# Tuning a minibinder against an Smr domain

The binder in this post covered a mostly helical face of an Smr domain-containing protein from a Candidatus Lokiarchaeota archaeon. Along one helix, acidic side chains surrounded a valine and a tyrosine, while the end of another helix and its adjoining loop completed the surface. Every structure and binding outcome here was computed, and none was observed in an experiment.

Target sequence: MELDIHGMTLLEAIDEIVYSLEECRTKGDNEMNIIHGFRHGKVLKDYVQSKGFIKEMKKAGFTLIRKESQNQGQSLFNIRNV

Starting binder, 85 residues: SKEQIAKGEELADYLREKREQGDVSLELMKDALAQMRAIFPDVDDPHLRAFLRRMEAKTSYSGRDLYLALAVVSRHIQKLKKAAA

Co-folded model of the target and the binder:
């Protein structure tokens, strides 16, 4: 699944990511690509790539493993424990 | 409507505060689910209807349930904002 969070506040992004991860669970999709940008989305990029994000998603019931992305404006994750 | 948006945002702010505090209780979740039904009475939305039925059937709640409830509230606020634009 692909989710574009550029232009969102951090709080909006967290909620949208959680909603989309639950959609992935329902559909059996085990991959999430988060589009955040890197020059104008630095706050969102830094959060999504942080250990804090991984911990917060685990509190929401999702275990994420970051995958290599070829685009600095995107972060790719596998969703485990579905 | 703007009233639904305002009420939804108040509920979202409240749930975010409780999420930050780690404060999840049976009373909190039952109240939140009841407010969601009052604010978003769209029985034709199968995702909202299925979510509410699933959550109301539970006898205990966890922090995951609070995250999911907040995510659902936030999504429906955004839907209402788009419809108003």

In the starting model, the binder's helix 4 ran across this face. Its A71 and V72 lay against the target's Y19, with A71 also reaching V18. Further along, binder R64 and Y67 covered the region around target A60. From helix 1, the binder's R16 and R19 formed salt bridges with target D15. All swaps below were made in the binder, on the best design so far.

Design 1. With H47R and L68I adopted, the binder was predicted to hold the target about as tightly as before. On helix 3, H47 had only grazed target Y19, whereas arginine formed a salt bridge with target E23. Isoleucine kept L68's contact with target E22 and added F62. These extra contacts brought no clear gain, and the starting design stayed the best so far.

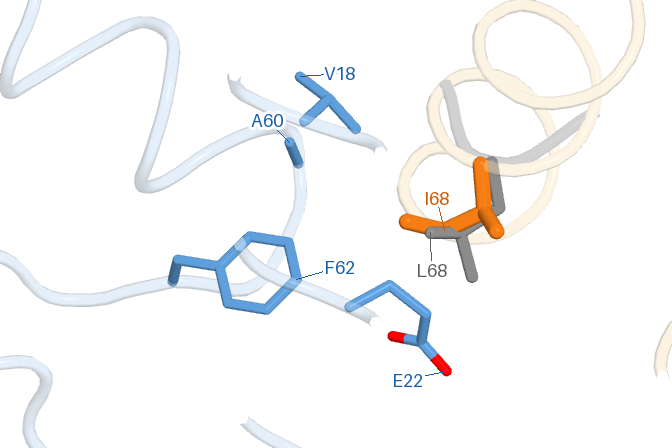
L68I beside target V18, E22, A60 and F62, with the old side chain gray, the new one orange and the target's residues blue. The close-ups each come from a single predicted structure, whose polar contacts are dashed; some don't hold up in repeat predictions, and the text doesn't count them.

Design 2. For L70M and R75T, both on helix 4, the predicted verdict was a severe loss of binding. The variant could not be placed reliably on the target. L70 had merely brushed target D15, but R75 had paired with target E16 and rested on Y19. Threonine is probably too short for either job, though methionine may have contributed too.

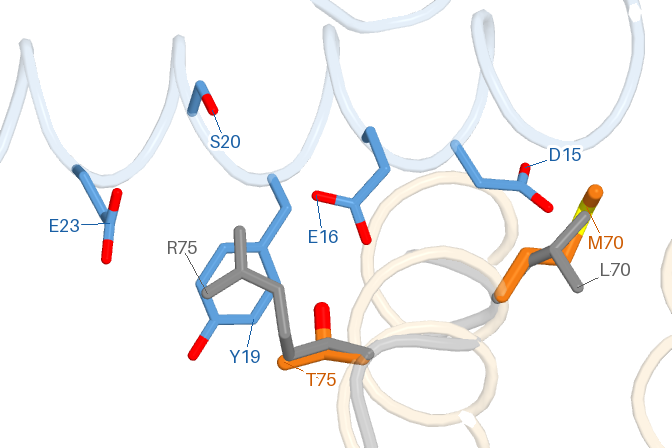
R75T and L70M laid onto the earlier pose, near target D15, E16 and Y19.

Design 3. R19K and Y67F were expected to lower affinity sharply, and the model found no convincing arrangement for the complex. Both swaps look mild. However, binder Y67 had nestled among target V18, E56, K59 and A60 and hydrogen-bonded to E56, and phenylalanine lacks its hydroxyl. Lysine kept the charge that binder R19 had offered target D15, but with less reach. Either change could have mattered.

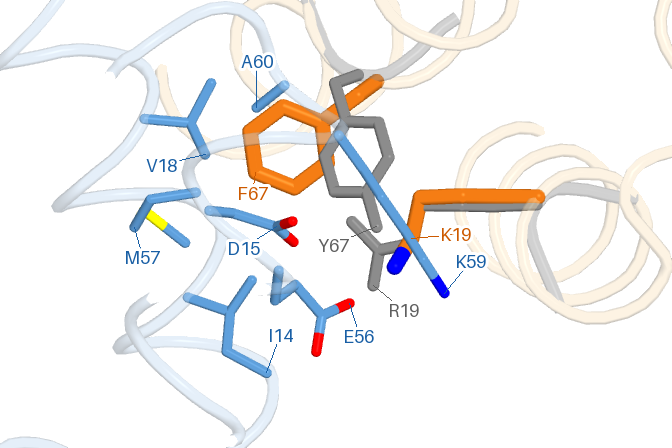
Y67F and R19K laid onto the earlier pose, with target D15, V18, E56, K59 and A60.

Design 4. Predicted affinity after Y67N and S74F stood far below that of the best design so far, and the binding geometry became uncertain. Asparagine can form hydrogen bonds but cannot cover the surface that a tyrosine ring does. Binder S74 had sat against target D15 and hydrogen-bonded to it, so phenylalanine put a large nonpolar group where a small polar one had fitted.

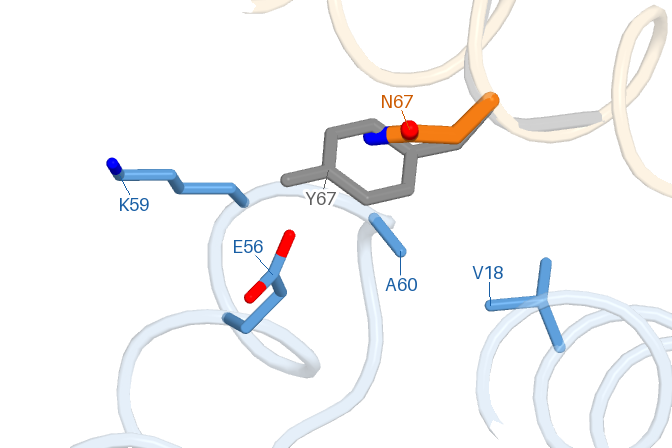
Y67N laid onto the earlier pose, among target V18, E56, K59 and A60.

Design 5. Once R64K and Y67K were in place, the binder was predicted to grip far more loosely, with no dependable model of the complex. Binder R64 had lain across target A60 and G61, close to the like charge of R25, and lysine kept that charge. At 67, lysine might in principle pair with target E56, but it gave up the ring and risked repulsion from target K59.

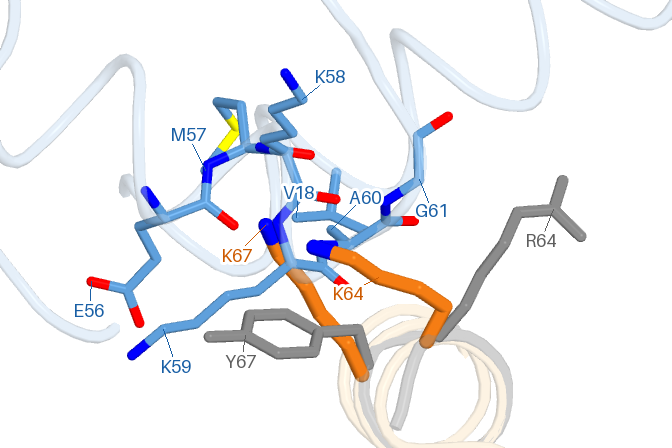
R64K and Y67K laid onto the earlier pose, near target E56, K59, A60 and G61.

Design 6. Introducing Y67N with S74Y badly impaired predicted binding, and the pose was again unresolved. This differed from design 4 only by a hydroxyl on the ring at 74. That offered a possible hydrogen bond to target D15, yet brought no rescue. Crowding at 74, the missing ring at 67, or both could explain it.

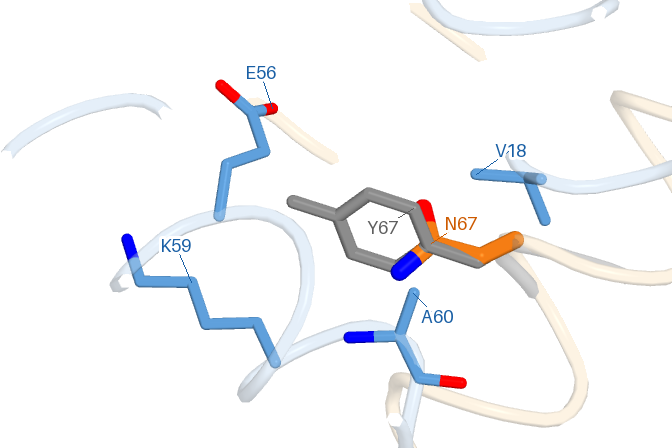
Y67N from this design laid onto the earlier pose, facing target V18, E56, K59 and A60.

Design 7. R16D and H47L were expected to cut affinity steeply, and no trustworthy docking emerged. Aspartate replaced binder R16's salt bridge partner for target D15 with a negative charge, making repulsion a plausible cause. H47 had had little direct contact to lose, although leucine's own effect could not be separated out.

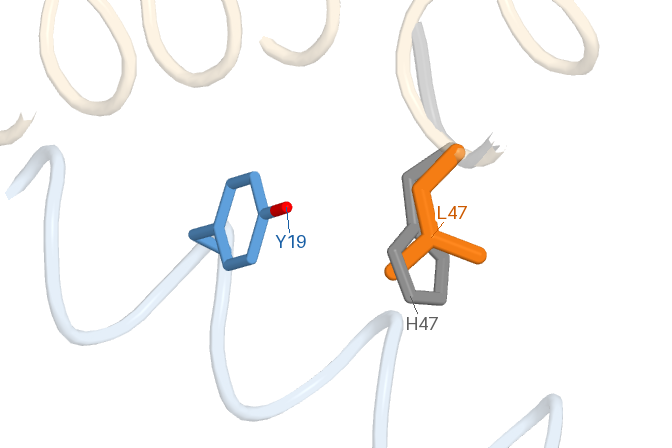
H47L laid onto the earlier pose, beside target Y19.

Design 8. Modelled affinity after H47K and R75H rose above that of the starting design. Lysine formed a salt bridge with target E23, despite lying near the positive target K27. Histidine traded R75's salt bridge with target E16 for a hydrogen bond and stayed against Y19, which suggests that 75 did not need a full charge. Arginine at 47 had reached E23 in design 1 without a gain, so that bridge alone may not explain this one. Both swaps were carried forward.

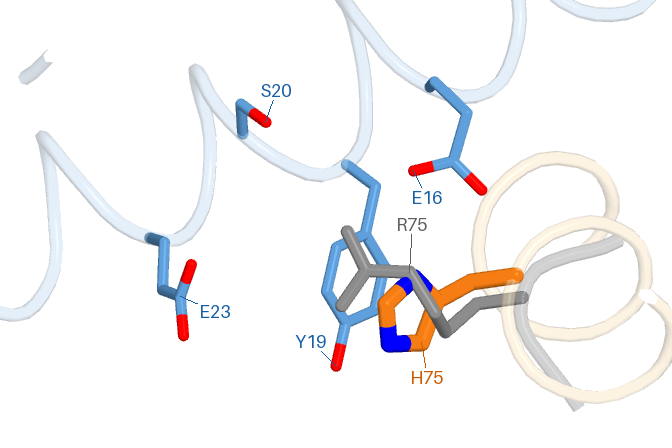
R75H alongside target E16, Y19, S20 and E23.

Design 9. With R16Q and A71G adopted, predicted binding was much looser and the binder's position was unclear. Binder R16 had been touching target L11 as well as pairing with D15, and neutral glutamine cannot form a salt bridge. Glycine removed the methyl group that A71 had pressed against target V18 and Y19, and it also tends to destabilize helices.

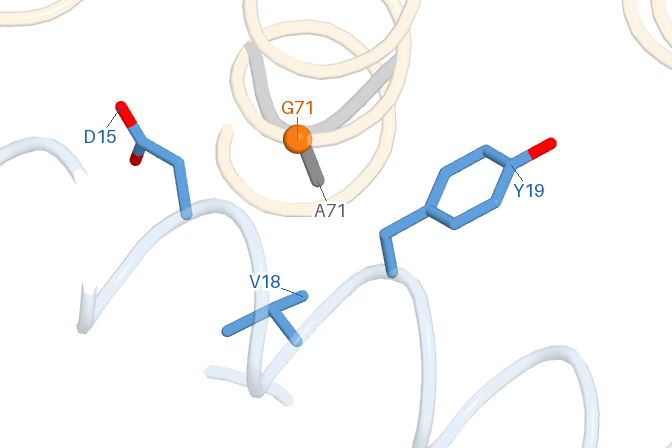
A71G laid onto the earlier pose, opposite target D15, V18 and Y19.

Design 10. The computed verdict on Y67D and A71G was a heavy loss, without a credible bound structure. Aspartate put a short, negative side chain where tyrosine had hydrogen-bonded to the acidic target E56 and leaned on K59 and A60. Together with glycine at 71, it probably stripped much of the close packing from adjacent turns of helix 4.

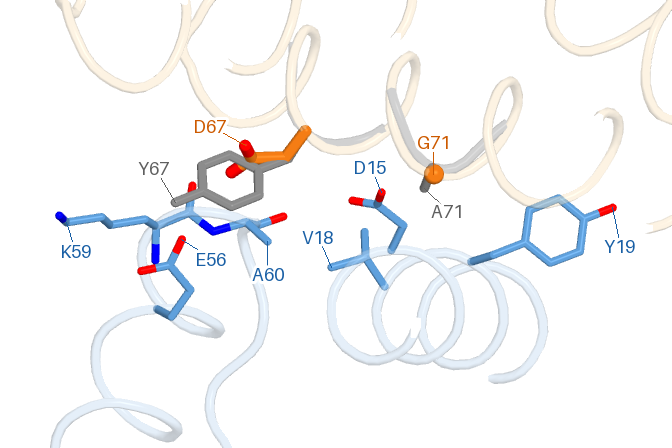
Y67D and A71G laid onto the earlier pose, with target V18, Y19, E56, K59 and A60.

Design 11. R64E and L68P were expected to reduce affinity greatly. Here the complex could still be modelled. Glutamate left R64's place on target A60 and G61 and only skimmed K58 and K59. Proline kept L68's contact with target E22, but it lacks the backbone hydrogen that a helix relies on and may have strained helix 4. Binder K47 settled against target E23 and away from K27, which did not make up the loss.

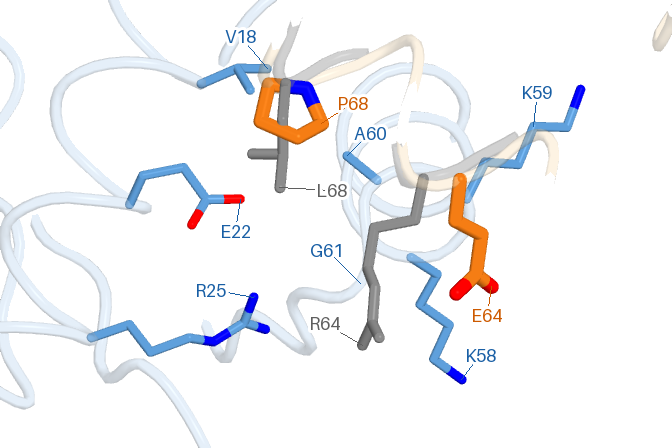
R64E and L68P near target E22, K58, K59, A60 and G61.

Design 12. Predicted affinity after F51H and L70I exceeded that of the best design so far. On helix 3, F51 had made no steady target contact, while histidine came lightly against target Y19, E22 and E23, a polar patch that may suit it better. Isoleucine eased away from target D15 as binder A71 moved into contact with it. Two salt bridges disappeared, from binder R19 to target D15 and from binder R54 to target E22, so the contacts did not readily explain the gain. Both swaps were kept.

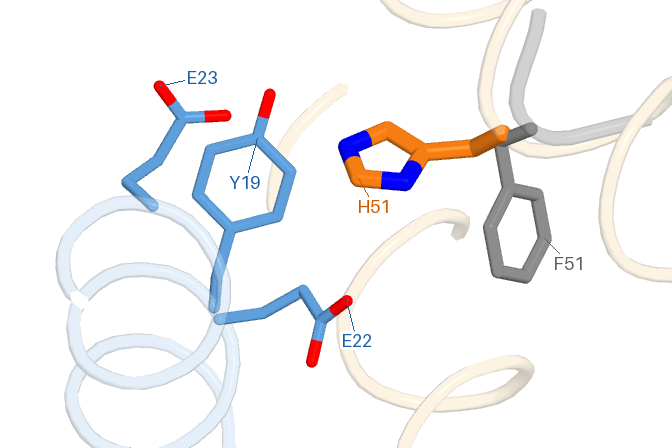
F51H next to target Y19, E22 and E23.

Design 13. Once A12L and G63T were added, the binder was predicted to bind more tightly. Leucine on helix 1 just reached target D15, where alanine had had no steady contact. Threonine, like the glycine before it, only brushed target K59. Binder R19 regained its salt bridge to D15, while binder A71 lost contact with that residue and S74 lost its hydrogen bond to it. The new side chains did so little directly that the benefit may have come from steadying the binder's helices. This became the best design so far.

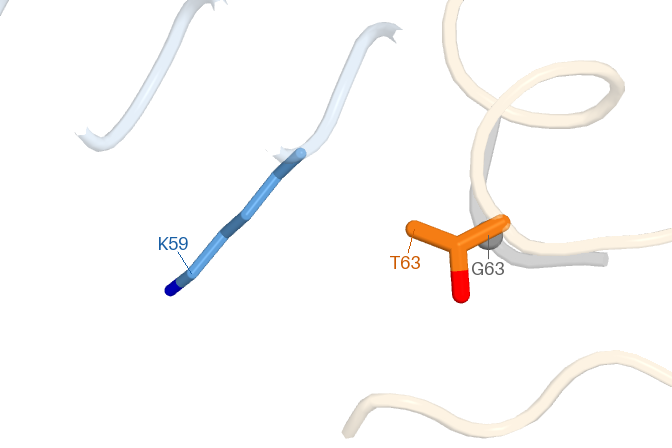
G63T beside target K59.

Design 14. Introducing K47I and L68K weakened predicted binding. Isoleucine gave up the salt bridge to target E23 and hardly reached that residue. Lysine at 68 lay against target E22 as leucine had, but formed no compensating salt bridge. Binder L48 gained a contact with target Y19, evidently not enough to offset the changes.

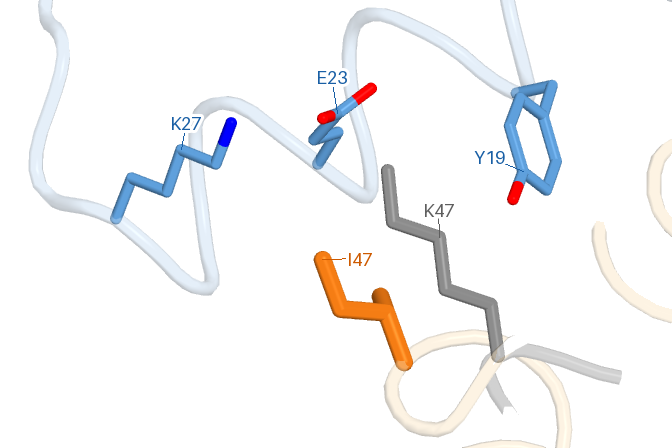
K47I near target Y19, E23 and K27.

Design 15. R64Y and A71W were expected to lower affinity drastically, leaving the binder without a well-defined placement. A71 had fitted directly against target V18 and Y19, so tryptophan probably had too little room. Given the glycine variants, this hinted at a space sized for alanine. Tyrosine also changed the side chain covering target A60 and G61, and may have shared the blame.

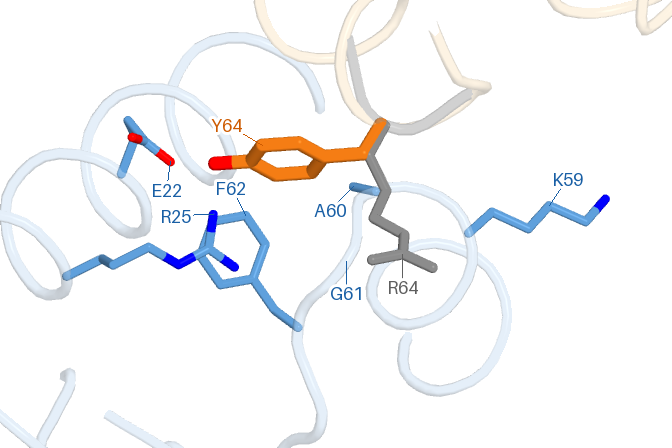
R64Y laid onto the earlier pose, near target R25, K59, A60 and G61.

Design 16. Computed affinity after R16K and R64Q fell below that of the best design so far. Lysine preserved the salt bridge to target D15 but lost arginine's contact with target L11. Glutamine still covered target A60 and G61, and binder S74 recovered its hydrogen bond to D15. The missing L11 contact is one possible explanation, though so similar an interface left the cause unclear.

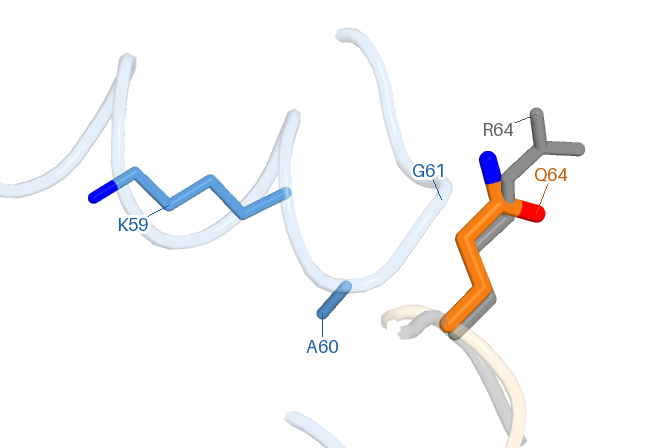
R64Q against target K59, A60 and G61.

Design 17. With K47E and S74Q adopted, the binder was predicted to hold on far more weakly, and its pose could not be pinned down. Glutamate likely turned the attraction between binder K47 and target E23 into repulsion. Glutamine also added bulk where S74 had sat close against target D15.

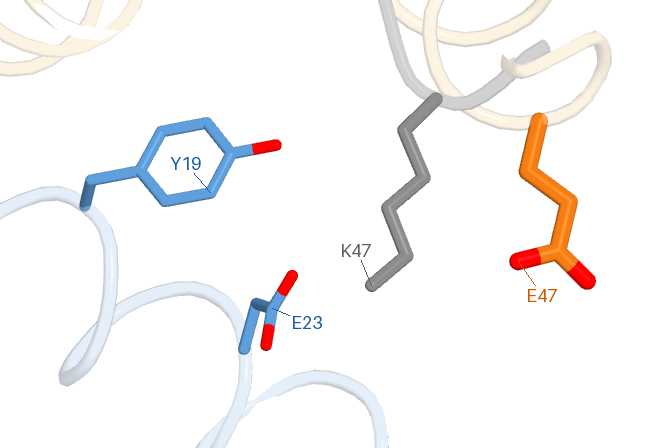
K47E laid onto the earlier pose, facing target Y19 and E23.

Design 18. For Y67K and I70Y, the predicted verdict was a large drop in binding, with no reliable complex. Lysine again removed the ring that had spanned target V18, E56, K59 and A60. Placing a tyrosine one turn along, where isoleucine had only grazed target D15, did not make up for it.

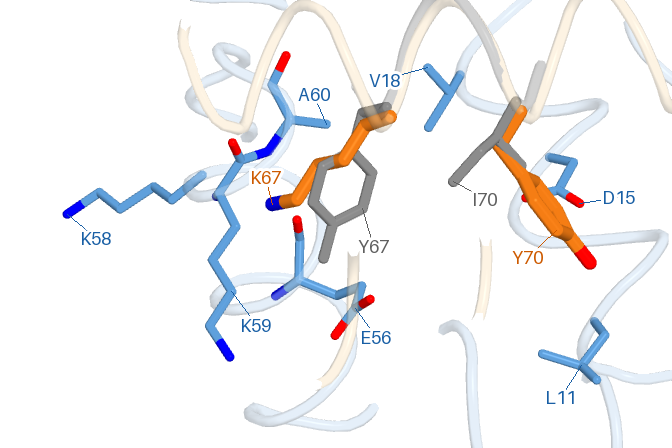
Y67K and I70Y laid onto the earlier pose, with target D15, V18, E56, K59 and A60.

The best design overall was design 13, carrying A12L, H47K, F51H, G63T, L70I and R75H. It was predicted to bind far better than the starting design, with a confidently modelled interface in which binder H51 now rested on target Y19.

Final binder: SKEQIAKGEELLDYLREKREQGDVSLELMKDALAQMRAIFPDVDDPKLRAHLRRMEAKTSYSTRDLYLAIAVVSHHIQKLKKAAA

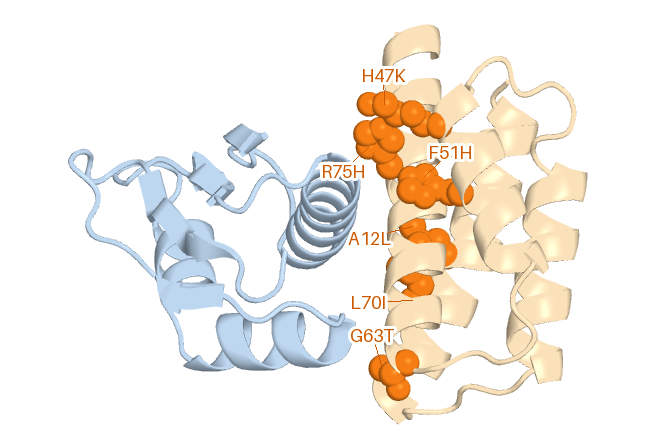
The whole final complex, with the target pale blue, the binder pale orange and side chains that differ from the start as orange spheres.

So what did this target want? Since swaps always came in pairs, the preferences at individual positions are inferences. The predictions favored a close-fitting helix 4, with binder A71 and V72 against target Y19, A71 also on V18, and a small serine at 74 beside D15. They favored tyrosine at 67, whose ring covered target V18, K59 and A60 while it hydrogen-bonded to E56. Every design that replaced it fared far worse. Arginine at 64 and leucine at 68 completed the cover over target A60, G61 and E22.

Around that core, the predictions favored positive or polar partners for the target's acids. Binder arginines at 16 and 19 served target D15, lysine at 47 served E23, and histidine at 75 hydrogen-bonded to E16 while joining H51 on Y19. They disfavored negative charges at binder positions 16, 47, 64 and 67, bulky residues at 71 and 74, glycine at 71 and proline at 68. The predicted gains came from changes around the edge of the interface that left its core intact.